Engineer: The target is the FKBP-type PPIase domain of trigger factor from Nitratiruptor sp.

Target sequence: GDLVVIDFKGTLEDGSEIEGGSAQNFELRLGSGQFIPGFEEQVEGMKKGETKTIEVTFPEDYPNKELAGKKANFEVTLHTIKEKEKI

Starting antibody Fv, numbered sequentially along each chain: VH: EVQLVESGGGLVQPGGSLRLSCAASGYTFSYLNIHWVRQAPGKGLEWVGMIAVYYGYTRFNPNFKDRFTISADTSKNTAYLQMNSLRAEDTAVYYCATDLHFHYFLQYWGQGTLVTVSS VL: DIQMTQSPSSLSASVGDRVTITCKSSQSLYLSSYKNNALAWYQQKPGKAPKLLIYWASKLESGVPSRFSGSGSGTDFTLTISSLQPEDFATYYCQQAYRELLTFGQGTKVEIK

Computed backbone of the complex, before any changes:
């Protein structure tokens, strides 16, 4: 449930950019489901200022056929942790 | 193609409880974000809340806090809206809908199920 | 939370007319991270579920006729039907997606004379 500020840029294995898969200074609430599963838990635990490449795979039944079944890499930079959610 | 089917609507007395179901198919269920949206007869749309199924994370319109809960059962590919302490003003058609991530644009909708709260 | 106000509440027009519906938000829907506005338009026919028409203020959902268009930014948005057809009788709703608490406009009913 933490609110973090990130940059991200998503590309497929062929190097093409994913439409809507790039942003700067994006506010993400971890666990909100804004990204395909596999993404947000890899952002969890990143340190301020860290850049990490996160790999996710789109399910084969994904409605966008251009993405279905494909692997994507997201280069993510964590800028700030704005708040931490308590259990 | 994602398909959503609501069920469980019906007549209930004020103060009663009702659980609505949203059965999903056509996409990996755990990857769905399931929203509930209601519409009172002759009125507009009102967002009730959502669940990010994979994480189990829920969010609610504050107007429904403490009376409604949202859950999901991945073994049945079904999300639920549990409604308690029902009032006459909760009479509405209840829709479930999905977004497909990246933002909360509701791309796929079910047909709705009618809940009538009346004596 | 973000209030969405549509106008007019209803309108009557003839087949072939240009129809314009406006939607105002109580605060800007511009997301600097996406350089775009978090606004959607839905069409709802009697007895049916809403159908997504426009997202990101101006992008047409797949299968939606090109006579539908969306424009605007910040707090002021417009849905335009360039040449009204008989199947366009419906109520239209705007919806903000800027915050995790979604809100809809009150709706605009479009009737044919």
């Amino acid at each position: 449930g933490d609110l973090v500020v990130i940059d991200f840029k998503g590309t497929l294995e062929d190097g093409s950019e994913i439409e809507g898969g790039s942003a700067q200074n994006f506010e993400l609430r971890l666990g909100s489901g804004q990204f395909i599963p596999g993404f947000e838990e890899q952002v969890e635990g990143m340190k301020k200022g860290e850049t990490k490449t996160i790999e996710v795979t789109f399910p084969e039944d994904y409605p966008n056929k251009e993405l279905a079944g494909k692997k994507a890499n997201f280069e993510v930079t964590l800028h700030t942790i704005k708040e931490k959610e308590k259990i | 193609e994602v398909q959503l089917v609501e069920s469980g609507g019906g007549l209930v007395q004020p103060g009663g409880s009702l659980r609505l179901s949203c059965a999903a198919s056509g996409y990996t269920f755990s990857y769905l974000n399931i929203h509930w949206v209601r519409q009172a007869p002759g009125k507009g749309l009102e967002w009730v809340g959502m669940i990010a199924v994979y994480y189990g994370y829920t969010r609610f319109n504050p107007n429904f806090k403490d009376r409604f809960t949202i859950s999901a059962d991945t073994s049945k590919n079904t999300a639920y809206l549990q409604m308690n302490s029902l009032r006459a003003e909760d009479t509405a058609v209840y829709y479930c809908a999905t977004d497909l991530h990246f933002h909360y644009f509701l791309q796929y909708w079910g047909q709705g199920t009618l809940v009538t709260v009346s004596s | 939370d973000i209030q969405m106000t549509q106008s007019p509440s209803s309108l009557s027009a003839s087949v072939g007319d240009r129809v314009t519906i406006t939607c105002k938000s109580s605060q800007s829907l511009y997301l600097s991270s996406y350089k775009n506005n978090a606004l959607a338009w839905y069409q709802q026919k009697p007895g049916k579920a809403p159908k997504l028409l426009i997202y990101w203020a101006s992008k047409l959902e797949s299968g939606v006729p090109s006579r539908f268009s969306g424009s605007g930014s910040g707090t002021d948005f417009t849905l335009t039907i360039s040449s009204l057809q008989p199947e366009d009788f419906a109520t239209y709703y705007c919806q903000q997606a800027y915050r995790e608490l979604l809100t809809f406009g009150q709706g605009t009913k479009v009737e044919i004379k």

Analyst: All the structures and binding effects we discuss are computed, not measured.

Engineer: What's the effect of heavy H101T on binding to the target?

Analyst: Negative, by prediction. The change replaces an imidazole ring in CDR-H3 with a small, branched side chain bearing a hydroxyl. Neither this design nor the starting one can be placed reliably on the target, so no contact explains the decline. Heavy H101 stays.

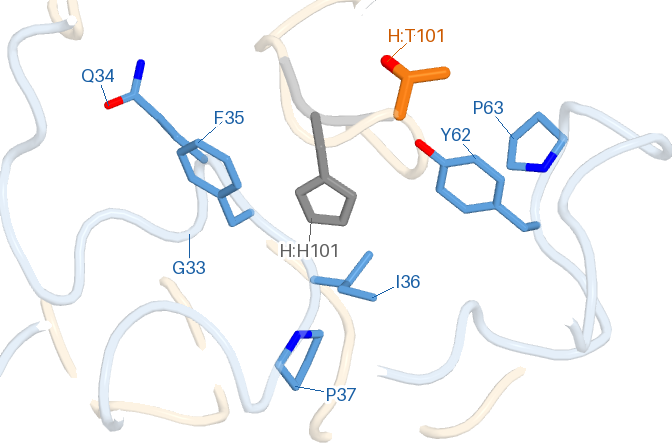
Heavy H101T near target Q34, F35, I36 and Y62, with the old side chain gray, the new one orange and target residues blue. Each close-up shows one of several predicted models, with close polar atoms joined by dashes; some don't hold up in repeat predictions, and the text doesn't count them.

Engineer: What happens to binding when the antibody carries heavy A52N?

Analyst: Predicted binding deteriorates. Asparagine puts a larger, polar amide where CDR-H2 has only a methyl group. It may lack room or hydrogen-bond partners, but that is a guess, since the binding geometry is uncertain before and after. The alanine is kept.

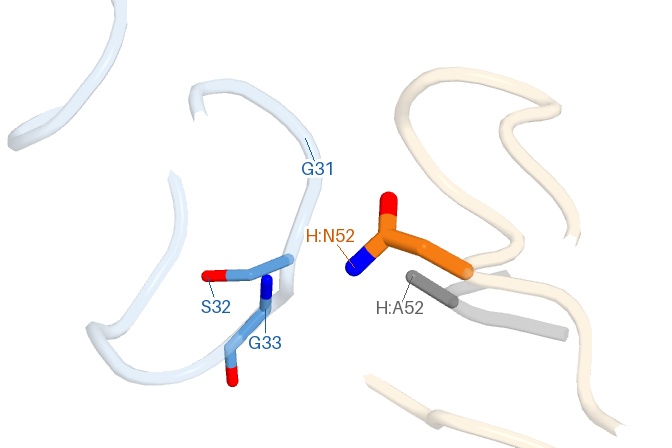
Heavy A52N with target G31, S32 and G33.

Engineer: For heavy F102S, which way does binding move, if at all?

Analyst: The prediction shows no real movement. This CDR-H3 position trades a large hydrophobic ring for a small polar group at no apparent cost. With no dependable placement for either design, I can't say what either side chain touches. The starting design remains the best design so far.

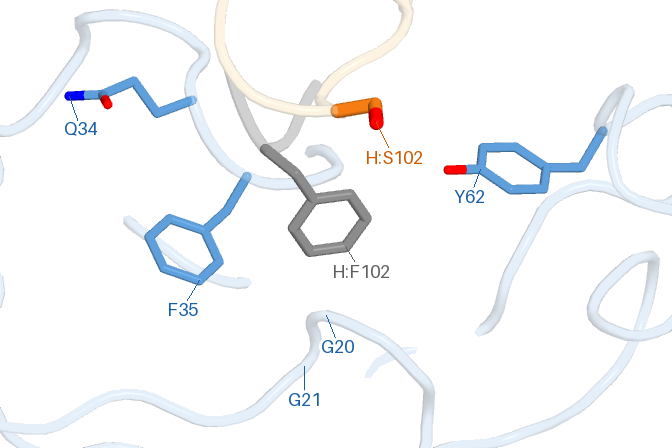
Heavy F102S with target G20, G21, Q34 and F35.

Engineer: With heavy Y55N, is binding tightened or loosened?

Analyst: Loosened, as modelled. Asparagine can still form hydrogen bonds from this CDR-H2 position, but it lacks tyrosine's reach and broad packing surface. Neither design settles convincingly on the target, so the cause stays open, and the change is dropped.

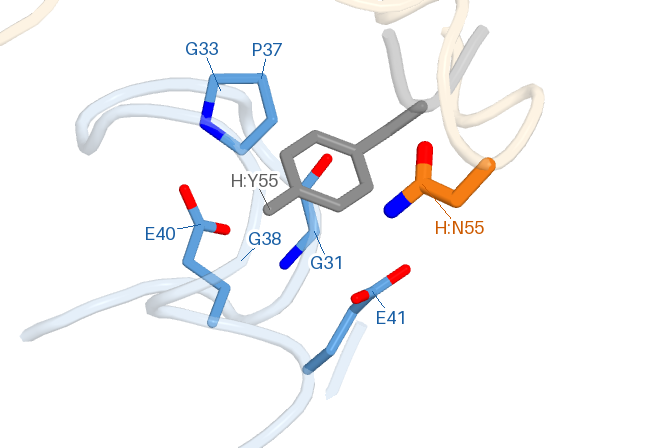
Heavy Y55N with target G31, G33, E40 and E41.

Engineer: Could you tell me whether heavy Y55H tends to improve or spoil binding?

Analyst: It tends to spoil it in the predictions. Histidine keeps an aromatic ring, though a smaller and more polar one, which suggests that aromaticity alone is not enough here. There are again no trustworthy contacts to check that against. Heavy Y55 stays.

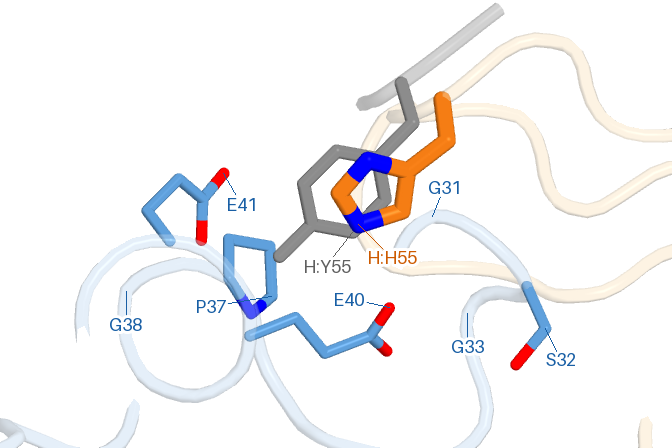
Heavy Y55H with target G31, S32, G33, E40 and E41.

Engineer: Does heavy Y57R improve complementarity at the interface?

Analyst: No, computed binding is about the same. This design does take up a definite position, with the new CDR-H2 arginine resting against target G31 and forming a salt bridge with target E85. A plausible charge pair need not bring a net gain, perhaps because both charges must give up some water. The change is not carried forward.

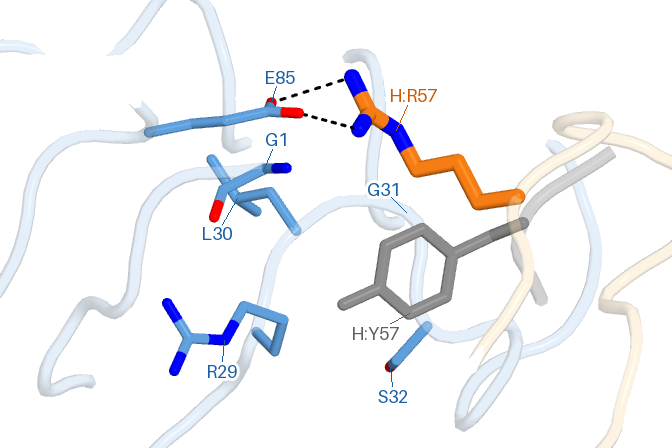
Heavy Y57R with target R29, G31, S32 and E85.

Engineer: What's the effect of heavy Y104R?

Analyst: Positive, by prediction. Where the starting design has no clear placement, this one does, and its CDR-H3 arginine hydrogen-bonds to the backbone of target S32. Arginine's long reach and donor groups suit the exposed carbonyls of a loop, so it may help anchor the antibody. This becomes the best design so far, and the next change builds on it.

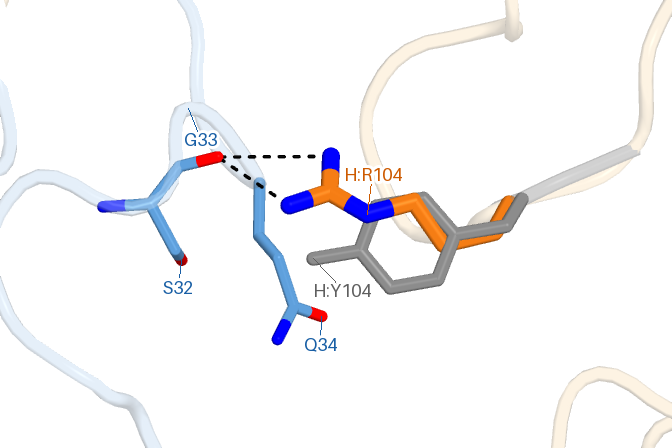
Heavy Y104R with target S32, G33 and Q34.

Engineer: What happens when that design also carries light Y34F?

Analyst: Binding is expected to stay level. The CDR-L1 tyrosine lies against target A23 and F26. Phenylalanine keeps both contacts and adds target F8, while heavy F102 loses touch with target G20. The hydroxyl seems dispensable on this hydrophobic patch, but removing it gains nothing overall, so light Y34 stays.

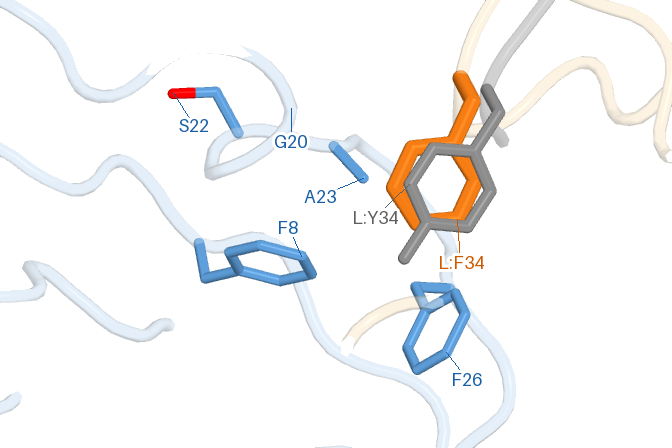
Light Y34F with target F8, A23 and F26.

Engineer: In which direction does light S33R take binding?

Analyst: Downward, as computed. The CDR-L1 serine sits against target F26, and with arginine the antibody no longer has a reliable placement. A long, charged side chain may fit poorly beside that aromatic ring, although there are no new contacts to confirm it. The serine is retained.

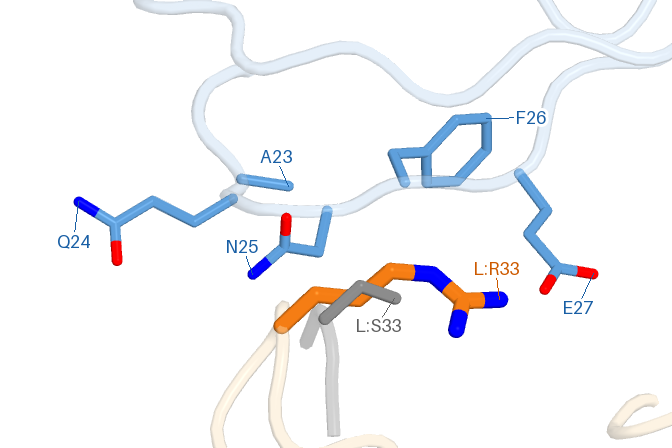
Light S33R with target Q24, N25 and F26.

Engineer: Does heavy F102L tighten or loosen binding?

Analyst: Seemingly neither, in the prediction. Phenylalanine contacts target G20, G21, F35 and F74, and its backbone hydrogen-bonds to the backbone of target Q34. Leucine keeps that bond but packs only against target F35. The ring's wider contacts apparently add little, and the best design so far is unchanged.

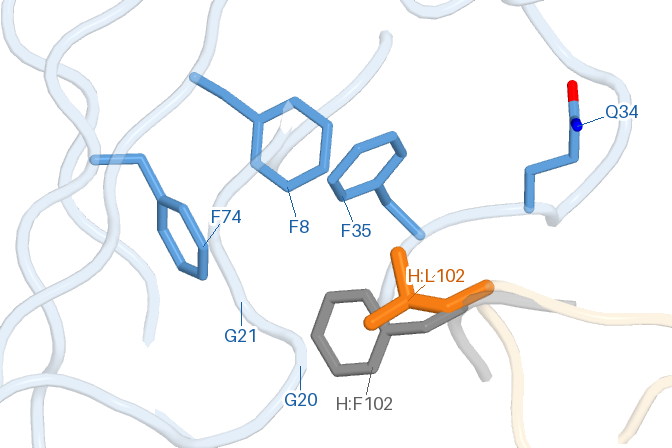
Heavy F102L with target G20, G21, Q34, F35 and F74.

Engineer: And does heavy F102G tend to improve binding or spoil it?

Analyst: It is predicted to do neither. Glycine gives up all the ring's packing, and heavy Y108 also loses contact with target P63. The bond between backbones at target Q34 survives, joined by another from the glycine's backbone to that residue. Since serine and leucine also come out level, I infer that the main chain matters more here than the side chain. Heavy F102 stays.

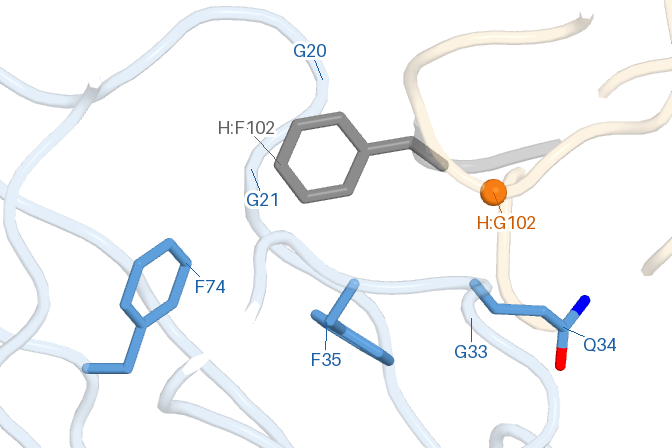
Heavy F102G with target G20, G21, Q34, F35 and F74.

Engineer: Does light E100W improve the fit at the interface?

Analyst: No, modelled binding worsens. The CDR-L3 glutamate only grazes target R29 and S32, and with tryptophan the binding geometry becomes uncertain. The bulky ring may be hard to accommodate, or a negative charge near target R29 may be useful. This design cannot separate those explanations, and it is set aside.

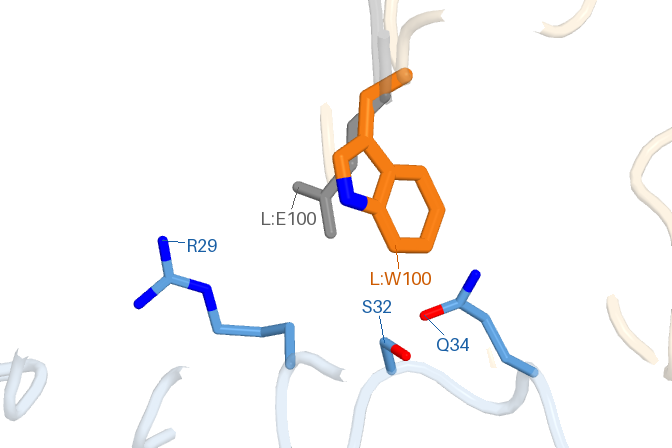
Light E100W with target R29, S32 and Q34.

Engineer: What effect does heavy Y55W have?

Analyst: A negative one, by prediction. In the best design so far, the tyrosine lies against target G31, G33 and E40 and hydrogen-bonds to target E41. Glycines leave the backbone exposed for a side chain to rest on, but tryptophan's larger ring system may be too wide for this spot. That is an inference, since the new design cannot be placed with confidence. The tyrosine stays.

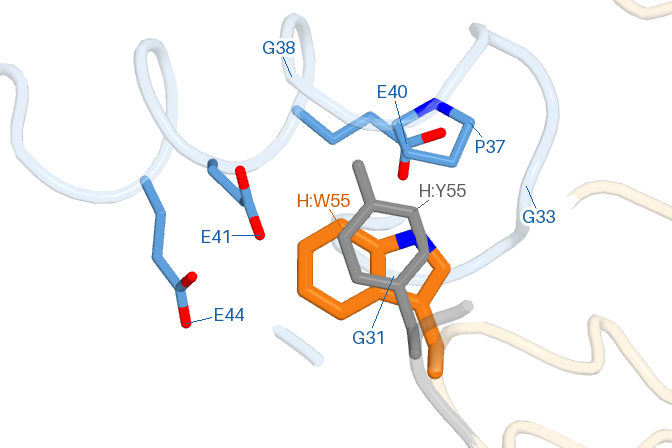
Heavy Y55W with target G31, G33, E40 and E41.

Engineer: What happens to binding with heavy Y57H?

Analyst: It probably stays level, going by the prediction. Tyrosine spans target R29, G31 and S32, whereas the smaller histidine reaches only G31. Meanwhile light E100 gains a salt bridge with target R29, which may offset the lost packing. The change is not adopted.

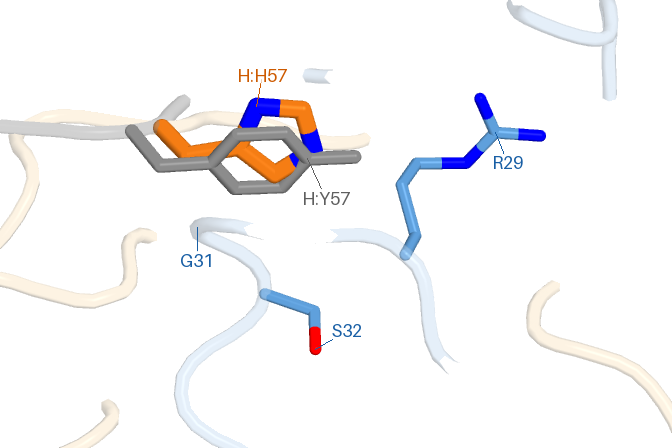
Heavy Y57H with target R29, G31 and S32.

Engineer: For light E100D, is there a shift in either direction?

Analyst: None to speak of is predicted. Aspartate keeps the charge on a shorter side chain, and glutamate's faint touch on target R29 and S32 gives way to no lasting contact. Those contacts therefore seem to contribute little, which fits either bulk or lost charge as tryptophan's problem. Light E100 remains.

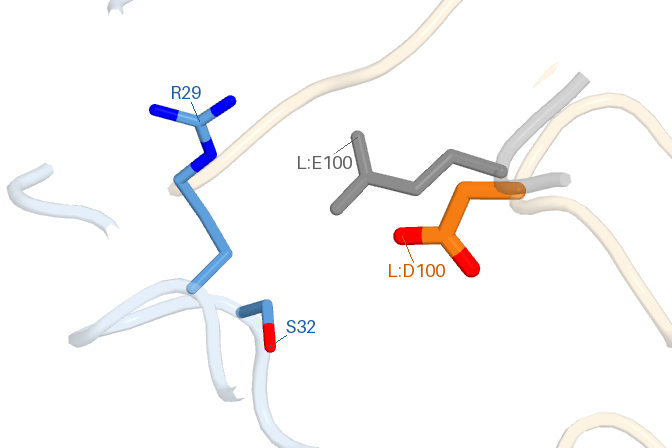
Light E100D with target R29 and S32.

Engineer: With heavy R104 now present, does heavy H101T tighten or loosen binding?

Analyst: Neither, as modelled. Histidine nestles against target F35, I36 and Y62, while threonine merely brushes target Q34, and heavy F102 loses its backbone bond to Q34. The contacts don't explain why these losses cost so little. The same change is unfavorable in the starting design, so its effect appears to depend on context. The histidine is kept.

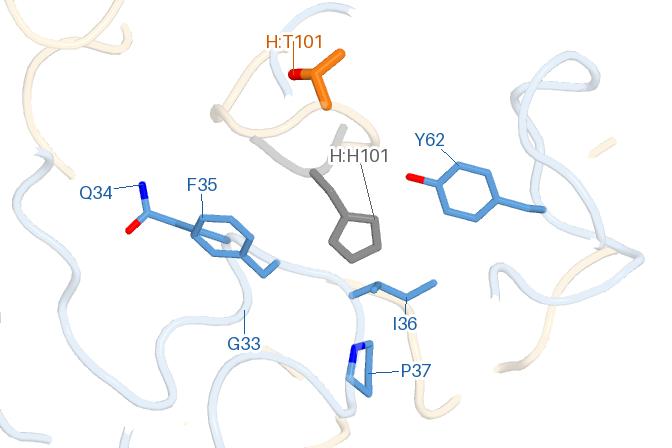
Heavy H101T with target Q34, F35, I36 and Y62.

Engineer: Would you say heavy Y55L improves or spoils binding?

Analyst: It seems to do neither in the predictions. Leucine keeps target G31 and G33 and adds S32, but loses the contact with E40 and the hydrogen bond to E41. The antibody also shifts. Heavy N33 moves its hydrogen bond from the backbone of target G33 to that of Q34, and both heavy N33 and M50 now lie against Q34. Heavy Y31 leaves target I36, and heavy Y54 leaves target P37.

Since asparagine, histidine and tryptophan all fare worse, this position may favor a moderately sized hydrophobic surface, though the first two come from designs without heavy R104. Heavy Y55 stays.

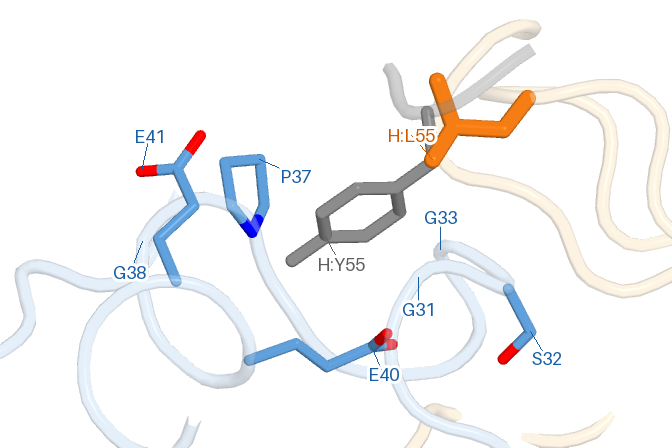
Heavy Y55L with target G31, S32, G33, E40 and E41.

Engineer: Does heavy Y31S improve complementarity?

Analyst: Yes, predicted binding improves greatly. The CDR-H1 tyrosine presses against target I36, P37 and P59, while serine only skims the two prolines. Nearby, heavy Y27 loses its contacts with target P59, D61 and Y62, but heavy L32 now meets target Y62 and P63, and the framework residue heavy V2 also reaches P63. Removing the bulky ring may let this part of the antibody seat more comfortably against the target loop. The change is kept.

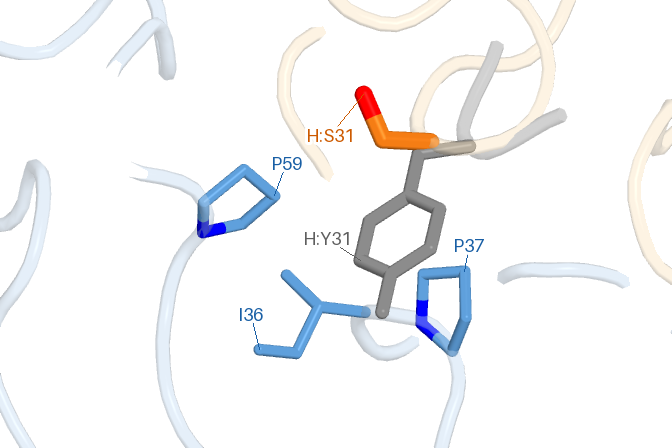
Heavy Y31S with target I36, P37 and P59.

Engineer: Which design is best overall?

Analyst: The one combining heavy Y104R and heavy Y31S. It is predicted to bind far better than the starting design, with moderate confidence in the modelled interface.

Final sequence: VH: EVQLVESGGGLVQPGGSLRLSCAASGYTFSSLNIHWVRQAPGKGLEWVGMIAVYYGYTRFNPNFKDRFTISADTSKNTAYLQMNSLRAEDTAVYYCATDLHFHRFLQYWGQGTLVTVSS VL: DIQMTQSPSSLSASVGDRVTITCKSSQSLYLSSYKNNALAWYQQKPGKAPKLLIYWASKLESGVPSRFSGSGSGTDFTLTISSLQPEDFATYYCQQAYRELLTFGQGTKVEIK

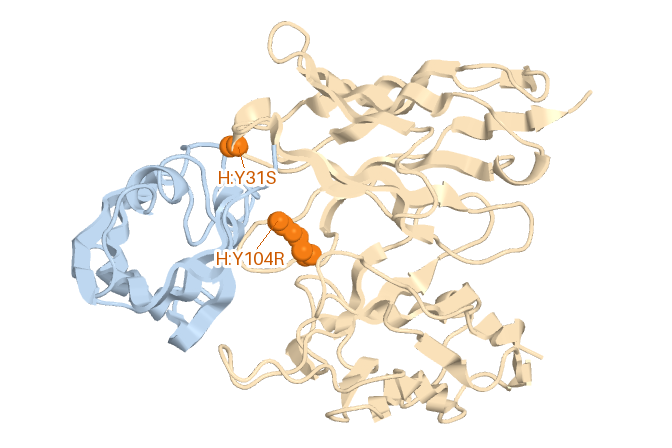
The final complex, with the target pale blue, the antibody pale orange and the side chains from heavy Y31S and Y104R as orange spheres.

Engineer: So what does this target want from a binder?

Analyst: The predictions favor hydrogen bonds to the target's backbone from S32 to Q34. Arginine at heavy 104 reaches target S32 and G33, heavy N33 bonds to G33, and the main chain of heavy F102 pairs with Q34. Around them, the small heavy A52 and the rings of heavy Y54, Y55 and Y57 cover target residues between R29 and E41. Heavy 55 does best with tyrosine or leucine.

They also favor a small side chain, serine, at heavy 31, beside the target loop from P59 to P63. There heavy T28 hydrogen-bonds to target D61, heavy H101 and the backbone of heavy L100 bond to Y62, and heavy V2, L32, L100 and Y108 offer hydrophobic surface to P63. Light S33 and Y34 cover target F26, and light K59 pairs with target E19. Many of these positions are never varied, so their roles rest on modelled contacts alone.

The predictions argue against tryptophan at heavy 55 or light 100 and arginine at light 33. In the starting design, they also disfavor asparagine at heavy 52 or 55, histidine at heavy 55 and threonine at heavy 101. Extensive side-chain contact is a poor guide by itself: heavy 102 can lose its ring with little predicted effect, and heavy 31 does far better with serine in place of its ring.